# A minibinder against shikimate kinase

Target, shikimate kinase from Paenibacillaceae: MKGRNVVLIGPMGTGKSTVGKALAEKLGWTFIDTDAVIEKKAGATIPAIFAQQGEPAFRSLESETIVEALQGEQRIVSTGGGAVLAEQNRDAMKAGGFVVALRATEETIISRVGNDDNRPLLQGNAAERVRRLLEERKHAYDFADAMVDTTDKPVEDIVEWIASRLPGGEA

Starting minibinder, 69 residues: GLDLEAFKAMSVEEQIQEYFRRLQKYVKNPDRGMIDLIAMAEVIKDSEAFRKSPARKQFERAYRWLLSQ

This is the structural model for those sequences.
């Protein structure tokens, strides 16, 4: 059933983990961060997996983890930002749950992924790299069942919006 | 936060160690810190000593993961 699980997707800085944990609390569901599951399965940190075994090994483990997470029910599944780039992952997400894309304005994302203590960096090459990444991915999340803009919204409002959209949604 | 001047004063080996330490924390809270990490990576990759570092390949792979987020 589409509504048996929720999948949260979106670029960096849109609040997937924060929203996901709050939504799981509201529904009495389980929050699953696929990156945390990957680290547990591998017995290593993701930077170490990627550094030692490379991207294909990491992406294979990521795909396995997404499939496994979505075999259950009453789960809020958050994925890494790049997980959506593989068609098999998109197919598994759509088959296993209600897919919600979180988005925000470029300005909000840059501010969030930056550190306020390093405001000059928000005007430099690192911030420009993030802007290019966002542009490259602007259509990567279009397969979602629903989209919610998190710009300037309390987490509670975002969570209530998502819950109201679930098939068989909460009253 | 990142003290970029203090970071630039480190050896390339110390810079890479600090980068990986922060990257591990980033995985746990990926909504914050990406710009600092990219700025650190730019300093490391600009370094002449980095080209000869035995950690170069592993660093570049971990950086590719970061940019895939």
């Amino acid at each position: 059933m589409k509504g048996r699980n929720v999948v949260l997707i979106g670029p960096m800085g849109t609040g997937k983990s924060t929203v996901g944990k709050a939504l799981a609390e509201k529904l009495g569901w389980t929050f699953i961060d696929t990156d945390a599951v990957i680290e547990k399965k591998a017995g290593a940190t993701i930077p170490a997996i990627f550094a030692q075994q490379g991207e294909p090994a990491f992406r294979s483990l990521e795909s396995e983890t997404i499939v496994e997470a979505l075999q259950g029910e009453q789960r809020i599944v958050s994925t890494g930002g790049g997980a959506v780039l593989a068609e098999q992952n998109r197919d598994a997400m759509k088959a296993g749950g209600f897919v919600v894309a979180l988005r925000a304005t470029e300005e909000t994302i840059i501010s969030r992924v930056g550190n306020d203590d390093n405001r000059p960096l928000l005007q430099g090459n690192a911030a420009e790299r993030v802007r290019r990444l966002l542009e490259e991915r602007k259509h990567a999340y279009d397969f979602a069942d629903a989209m919610v803009d998190t710009t300037d919204k309390p987490v509670e409002d975002i969570v209530e919006w998502i819950a109201s959209r679930l098939p068989g949604g909460e009253a | 936060g990142l003290d970029l001047e203090a970071f630039k004063a480190m050896s390339v080996e110390e810079q890479i160690q600090e980068y990986f330490r922060r990257l591990q924390k980033y995985v746990k809270n990926p909504d914050r810190g990406m710009i600092d990490l990219i700025a650190m990576a730019e300093v490391i990759k600009d370094s002449e000593a980095f080209r000869k570092s035995p950690a170069r390949k592993q660093f570049e792979r971990a950086y590719r993961w970061l940019l895939s987020q």

The site spanned a patch around target Ile46, Pro47 and Phe50, glycine-rich loops near Met12 and Gly81, and a largely nonpolar surface from Val113 to Leu133, bordered by arginines. All structures and effects described here were predicted computationally, and none was measured. Each mutant was made from the current lead and compared with it, and every edit was to the binder.

## Helix 3 and its neighbours

The first mutant combined p.Met34Tyr and p.Gln58Gly. Binder Met34 had touched target Met12 and made a backbone hydrogen bond with Val113, while binder Gln58 lay against target Ala51. Predicted binding was improved, and both edits were carried forward. Tyr34 kept those interactions and added packing with target Val113, Val130 and Leu133, whereas Gly58 only grazed Ala51. The ring plausibly covered more nonpolar surface, though its contribution was not isolated.

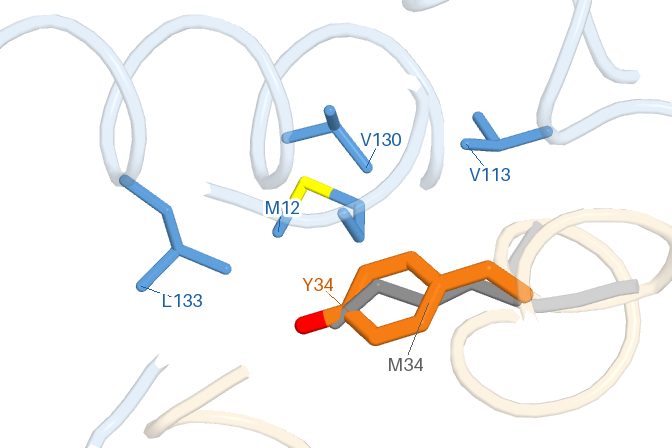
The p.Met34Tyr edit beside target Met12, Val113, Val130 and Leu133, with the old side chain gray, the new one orange and target residues blue. The close-ups each come from a single predicted structure, whose polar contacts are dashed; some don't hold up in repeat predictions, and the text doesn't count them.

Next came p.Val27Leu and p.Ala39Gln, where the valine had rested on target Ile46 and Pro47 and the alanine on Leu121. Predicted affinity fell sharply. No reliable binding arrangement emerged, so crowding by either larger side chain remained a guess.

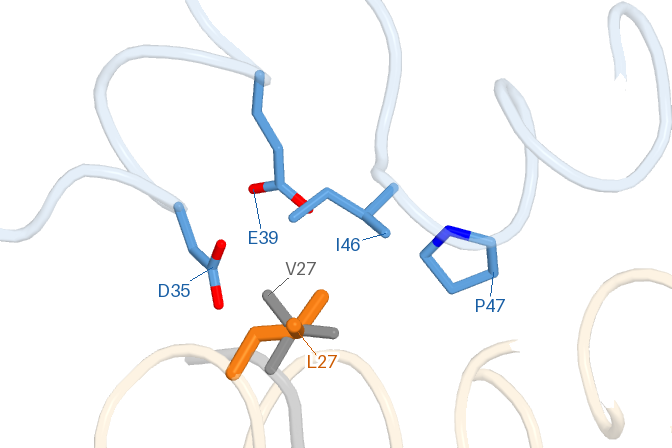
The p.Val27Leu edit near target Asp35, Glu39, Ile46 and Pro47.

In p.Leu2Phe with p.Ile38Arg, the leucine had brushed target Asn118 and Leu121, and the isoleucine had packed against Ala126 and Arg129. Predicted binding was greatly reduced. Phe2 gained contact with both its target neighbours, but Arg38 placed a positive charge beside target Arg129, making repulsion a likely cost.

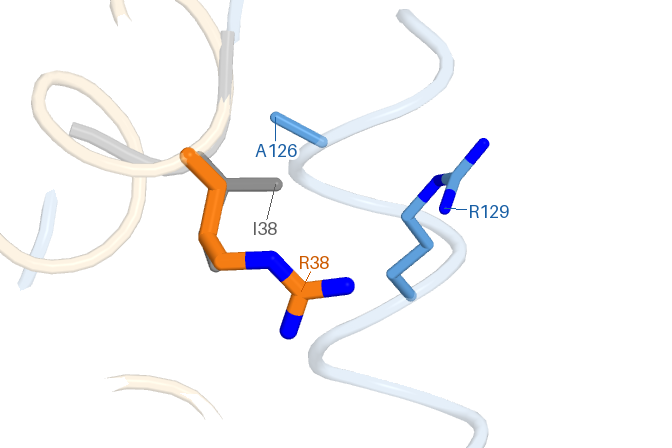
The p.Ile38Arg edit with target Ala126 and Arg129.

Another mutant carried p.Ile35Val, p.Glu42Ala and p.Ser68Leu. The isoleucine had nestled among target Ile110, Val113, Gly114, Leu121 and Ala127, the glutamate had formed a salt bridge with Arg129, and the serine had hydrogen-bonded to Arg59, Gly82 and Arg137. A steep fall in predicted affinity followed. Val35 touched target Leu122 but lost Ile110, Ala127 and a backbone bond to Val113. The salt bridge disappeared, and Leu68 kept only the bond to target Arg137. Any of these losses could have mattered.

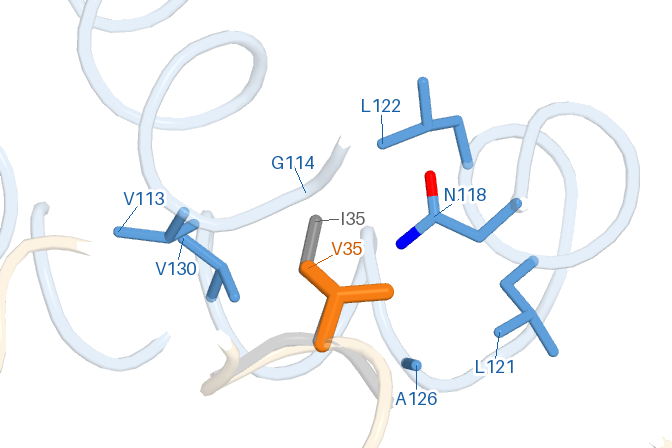
The p.Ile35Val edit among target Val113, Gly114, Leu121 and Leu122.

The edits p.Leu23Met and p.Tyr34Met replaced a leucine on target Pro47 and the ring spanning Met12, Val113, Val130 and Leu133. Predicted binding was reduced. Met23 still touched the proline, while Met34 packed only on target Met12. Since binder Gly58 remained, this supported a role for the tyrosine without proving it.

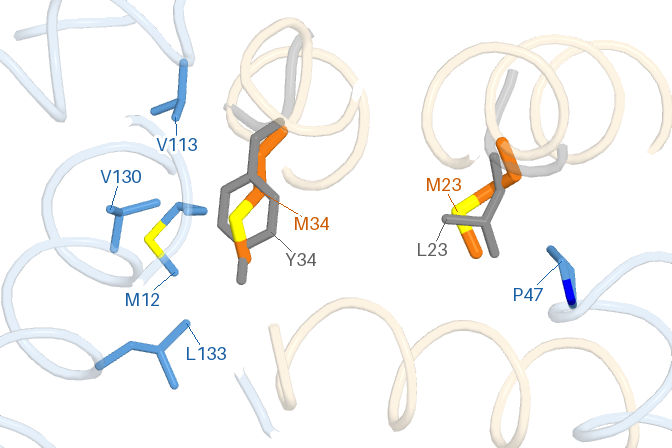
The p.Tyr34Met and p.Leu23Met edits with target Met12, Pro47, Val113, Val130 and Leu133.

## The chain ends and helix 3

With p.Gly1Asp, p.Leu4Ala and p.Asp36Glu, the glycine had lain loosely by target Asn115 and Asp117, the leucine had skimmed Leu121, and the aspartate had hydrogen-bonded to Asn115. Predicted affinity fell. Glu36 kept that bond and added packing, Asp1 reached target Arg119, and Ala4 met Leu122. Binder Phe20 and Ile35 lost some packing, but the contacts offered no clear explanation.

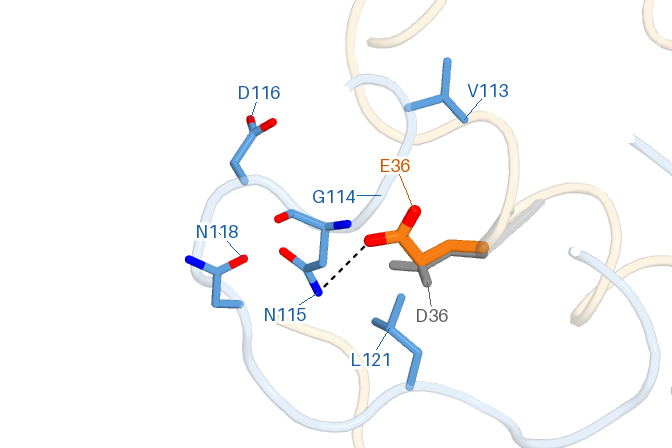
The p.Asp36Glu edit near target Asn115, Asn118 and Leu121.

At the opposite end, p.Arg64Met and p.Gln69His replaced an arginine paired with target Glu55 and a glutamine hydrogen-bonded to Met12, Gly81 and Arg137. Predicted binding was much reduced. His69 made backbone bonds to target Gly81, Gly82 and Arg137, but neutral Met64 could not sustain the salt bridge, a possible cause.

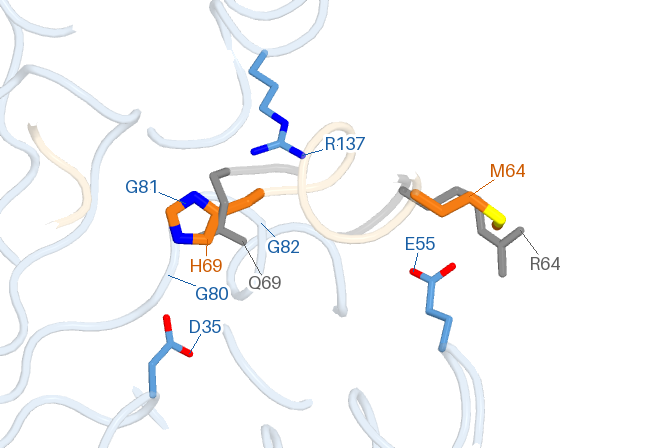
The p.Gln69His and p.Arg64Met edits with target Glu55, Gly80, Gly81, Gly82 and Arg137.

The pair p.Tyr34Leu and p.Ala39Met altered the ring lying between target Met12 and Leu133 and the alanine on Leu121. Predicted affinity dropped a long way. Leu34 kept the tyrosine's partners except target Leu133, and Met39 gained no new ones. Poorer coverage by the leucine or crowding by the methionine may have been responsible.

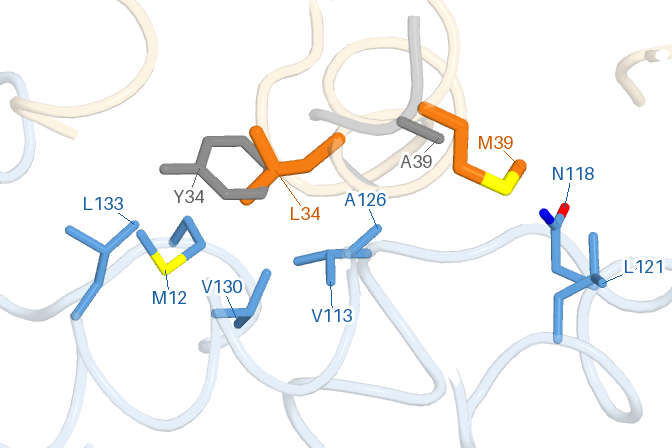
The p.Tyr34Leu and p.Ala39Met edits near target Met12, Val113, Leu121, Val130 and Leu133.

## Helices 5 and 2 and the flanking contacts

One mutant joined p.Leu2Ile to p.Trp65Tyr. The leucine had been at the fringe of target Asn118 and Leu121, and the tryptophan had packed against Ile46, Phe50 and Phe58. Predicted binding was improved, making this the current lead. Ile2 stayed peripheral, while Tyr65 kept the packing and hydrogen-bonded to target Asp35. A ring with a polar tip seemed to suit this greasy patch beside an acid, although the edits were not separated.

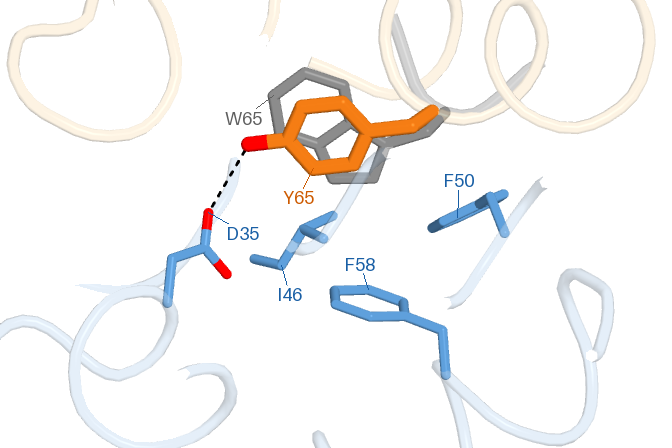
The p.Trp65Tyr edit with target Asp35, Ile46, Phe50 and Phe58.

For p.Glu42Leu with p.Arg64Met, the glutamate now made only faint contact with target Asn125, Ala126 and Arg129, and the arginine still paired with Glu55. Predicted affinity fell heavily. Leu42 settled on target Asn125 and Met64 on Phe50. Both mutants containing Met64 thus fared poorly, suggesting that nonpolar contact did not replace the charge there.

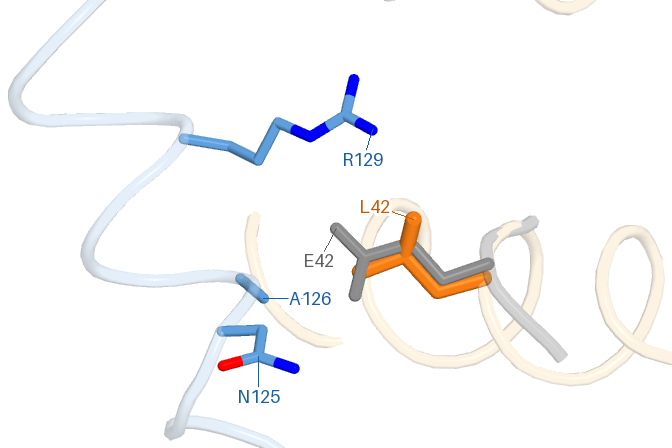
The p.Glu42Leu edit beside target Asn125, Ala126 and Arg129.

The edits p.Ile2Leu, p.Gln24Glu and p.Tyr26Phe came together. The isoleucine had grazed target Asn118 and Leu121, the glutamine had rested on Thr45 and Pro47, and the tyrosine had just reached Met12. Predicted affinity rose, and the current lead took all three edits. Glu24 added a hydrogen bond to target Thr45, plausibly because carboxylates are good acceptors. Leu2 remained marginal and Phe26 had no persistent contact. Elsewhere, binder Asp31 gained a bond to target Gly15 and binder Tyr65 lost its bond to Asp35, so credit was uncertain.

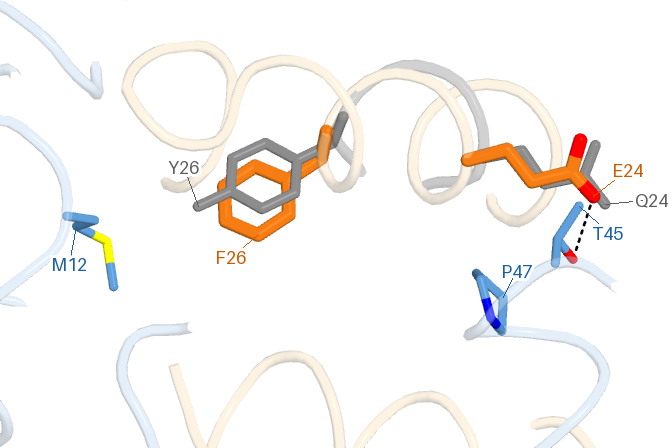
The p.Gln24Glu and p.Tyr26Phe edits with target Met12, Thr45 and Pro47.

Both residues replaced in p.Phe20His and p.Leu23Asp had packed against target Pro47, the phenylalanine also covering Ala51. Predicted binding was severely reduced, and the complex could not be modelled with confidence. Polar groups were probably costly to bury against the proline's nonpolar ring.

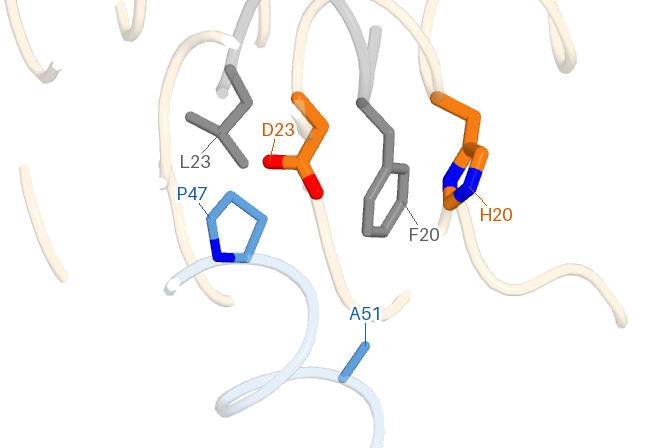
The p.Phe20His and p.Leu23Asp edits, overlaid on the earlier design's pose, near target Pro47 and Ala51.

In p.Leu4Tyr with p.Leu67Tyr, the first leucine had lightly touched target Leu121, and the second Leu133 and Arg137. Predicted affinity fell. Tyr4 found no steady partner, while Tyr67 lay against target Arg129 and bonded through its backbone to Arg137. Binder Ser68 traded its bond to target Arg137 for another to Arg59. These exchanges did not explain the decline.

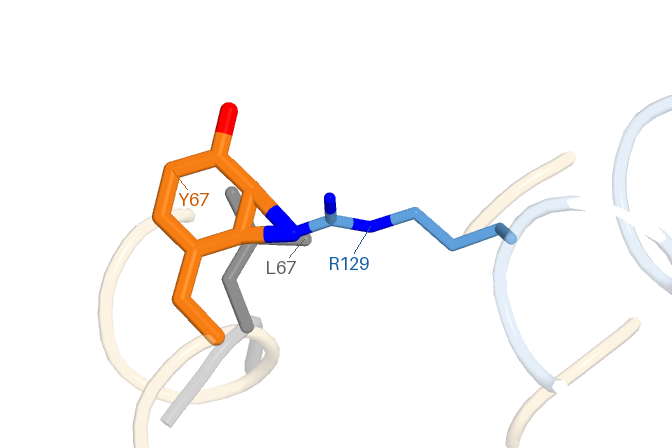
The p.Leu67Tyr edit beside target Arg129.

## The nonpolar surfaces at Val113 and Pro47

A further mutant paired p.Leu23Asp with p.Ile35Phe. The leucine had sat on target Pro47, and the isoleucine among Val113, Gly114, Leu121, Ala126, Ala127 and Val130. The fall in predicted affinity was large. Asp23 held its charge against the proline. Phe35 reached target Ile110 and Leu122 but lost Leu121 and, like valine earlier, the backbone bond to Val113, hinting that this pocket was sensitive to shape.

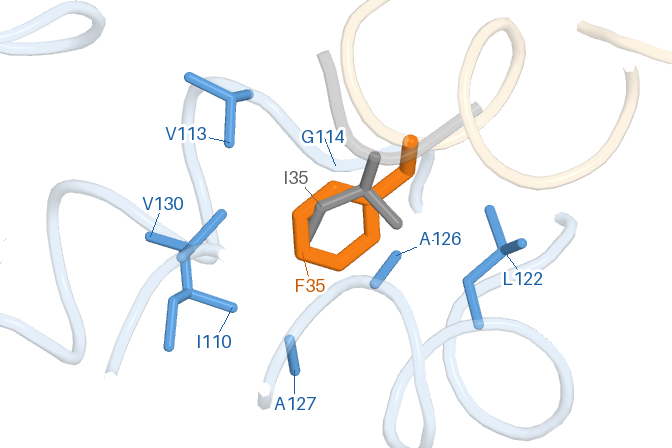
The p.Ile35Phe edit among target Ile110, Val113, Gly114, Leu122, Ala126, Ala127 and Val130.

The edits p.Ile35Glu and p.Tyr65Arg replaced that same isoleucine and the ring resting on target Ile46 and Phe50. Predicted binding was drastically reduced. The model gave no dependable placement, possibly because both edits introduced charge at nonpolar surfaces.

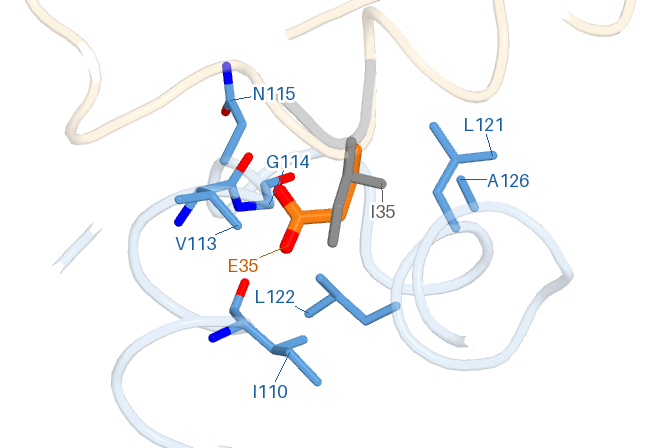
The p.Ile35Glu edit, overlaid on the earlier design's pose, near target Ile110, Val113, Gly114 and Leu121.

Next were p.Gly33Val, p.Ile38Asp and p.Ala62Phe. The glycine had made a backbone bond with target Val113, the isoleucine had leaned on Ala126 and Arg129, and the alanine had skirted Pro47 and Phe50. Predicted affinity plunged, and the binder's position became uncertain. Loop strain, lost packing or excess bulk could each have contributed.

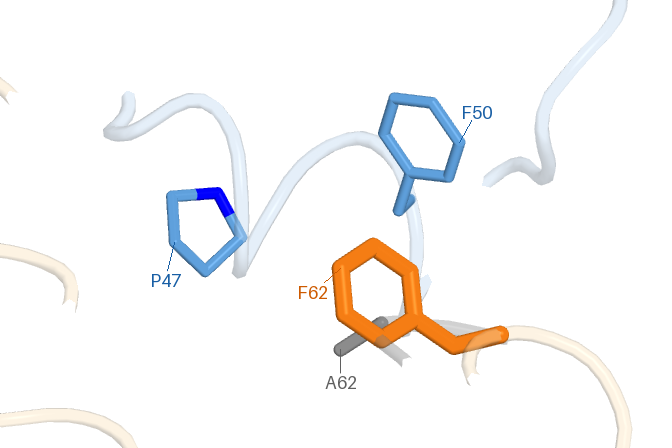
The p.Ala62Phe edit, overlaid on the earlier design's pose, beside target Pro47 and Phe50.

Another combination was p.Leu2His, p.Tyr34Leu and p.Arg61Met. The leucine had brushed target Asn118 and Leu121, the tyrosine had covered Met12, Val113 and Val130, and the arginine had packed on Phe50 and Ala51, hydrogen-bonding to the latter's backbone. Predicted binding was strongly reduced. His2 made no lasting contact, Leu34 kept the same partners, and Met61 kept the packing without the bond. That missing bond, and binder Ile35 and Ala39 losing target Leu121, were possible causes.

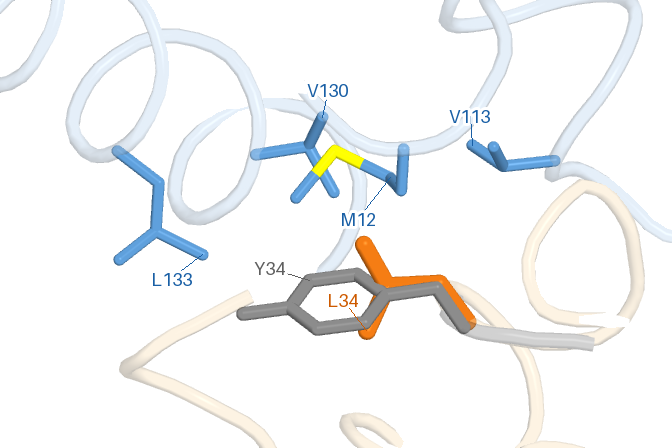
The p.Tyr34Leu edit with target Met12, Val113, Val130 and Leu133.

## What the target asks of a binder

The best design overall came from the eleventh mutant and differed from the start by p.Gln24Glu, p.Tyr26Phe, p.Met34Tyr, p.Gln58Gly and p.Trp65Tyr. Its predicted binding was greatly improved over the start, and its interface was modelled with confidence.

Final sequence: GLDLEAFKAMSVEEQIQEYFRRLEKFVKNPDRGYIDLIAMAEVIKDSEAFRKSPARKGFERAYRYLLSQ

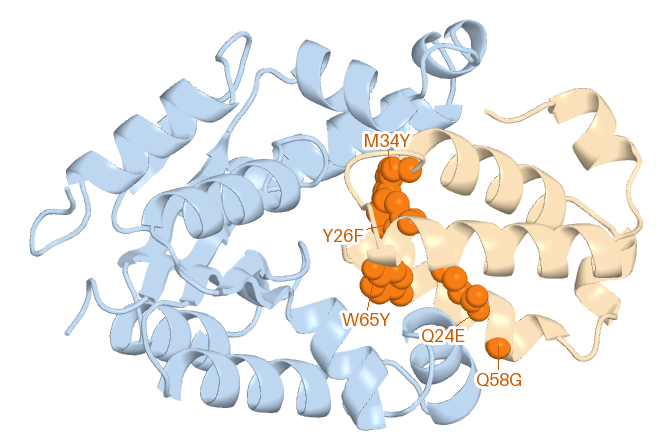
The whole final complex, with the target pale blue, the binder pale orange and side chains that differ from the start as orange spheres.

Because edits always came in groups, single-position preferences remained inferences. The predictions favored nonpolar cover for two target surfaces. Binder Phe20, Leu23, Val27 and Tyr65 covered the patch around target Ile46, Pro47 and Phe50. Binder Tyr34, Ile35, Ile38 and a small Ala39 covered the surface around target Val113, Leu121 and Val130, with backbone bonds from binder positions 33 to 35 to Val113.

Around these surfaces, the predictions favored matched polar groups. Binder Glu24 met target Thr45, binder Lys28 met target Glu39, binder Asp31 met the Gly13 and Gly15 backbone, and binder Glu42 met target Arg129. Binder Arg61 bonded to target Ala51, while binder Ser68 and Gln69 engaged the target's Gly81 loop and Arg137. Binder Arg64 also appeared worth keeping, although its salt bridge was not among the final contacts.

The predictions argued against charge on either nonpolar surface, a positive side chain beside target Arg129, reshaping binder Ile35 or enlarging binder Ala39, and trading the binder's polar anchors for hydrophobic residues.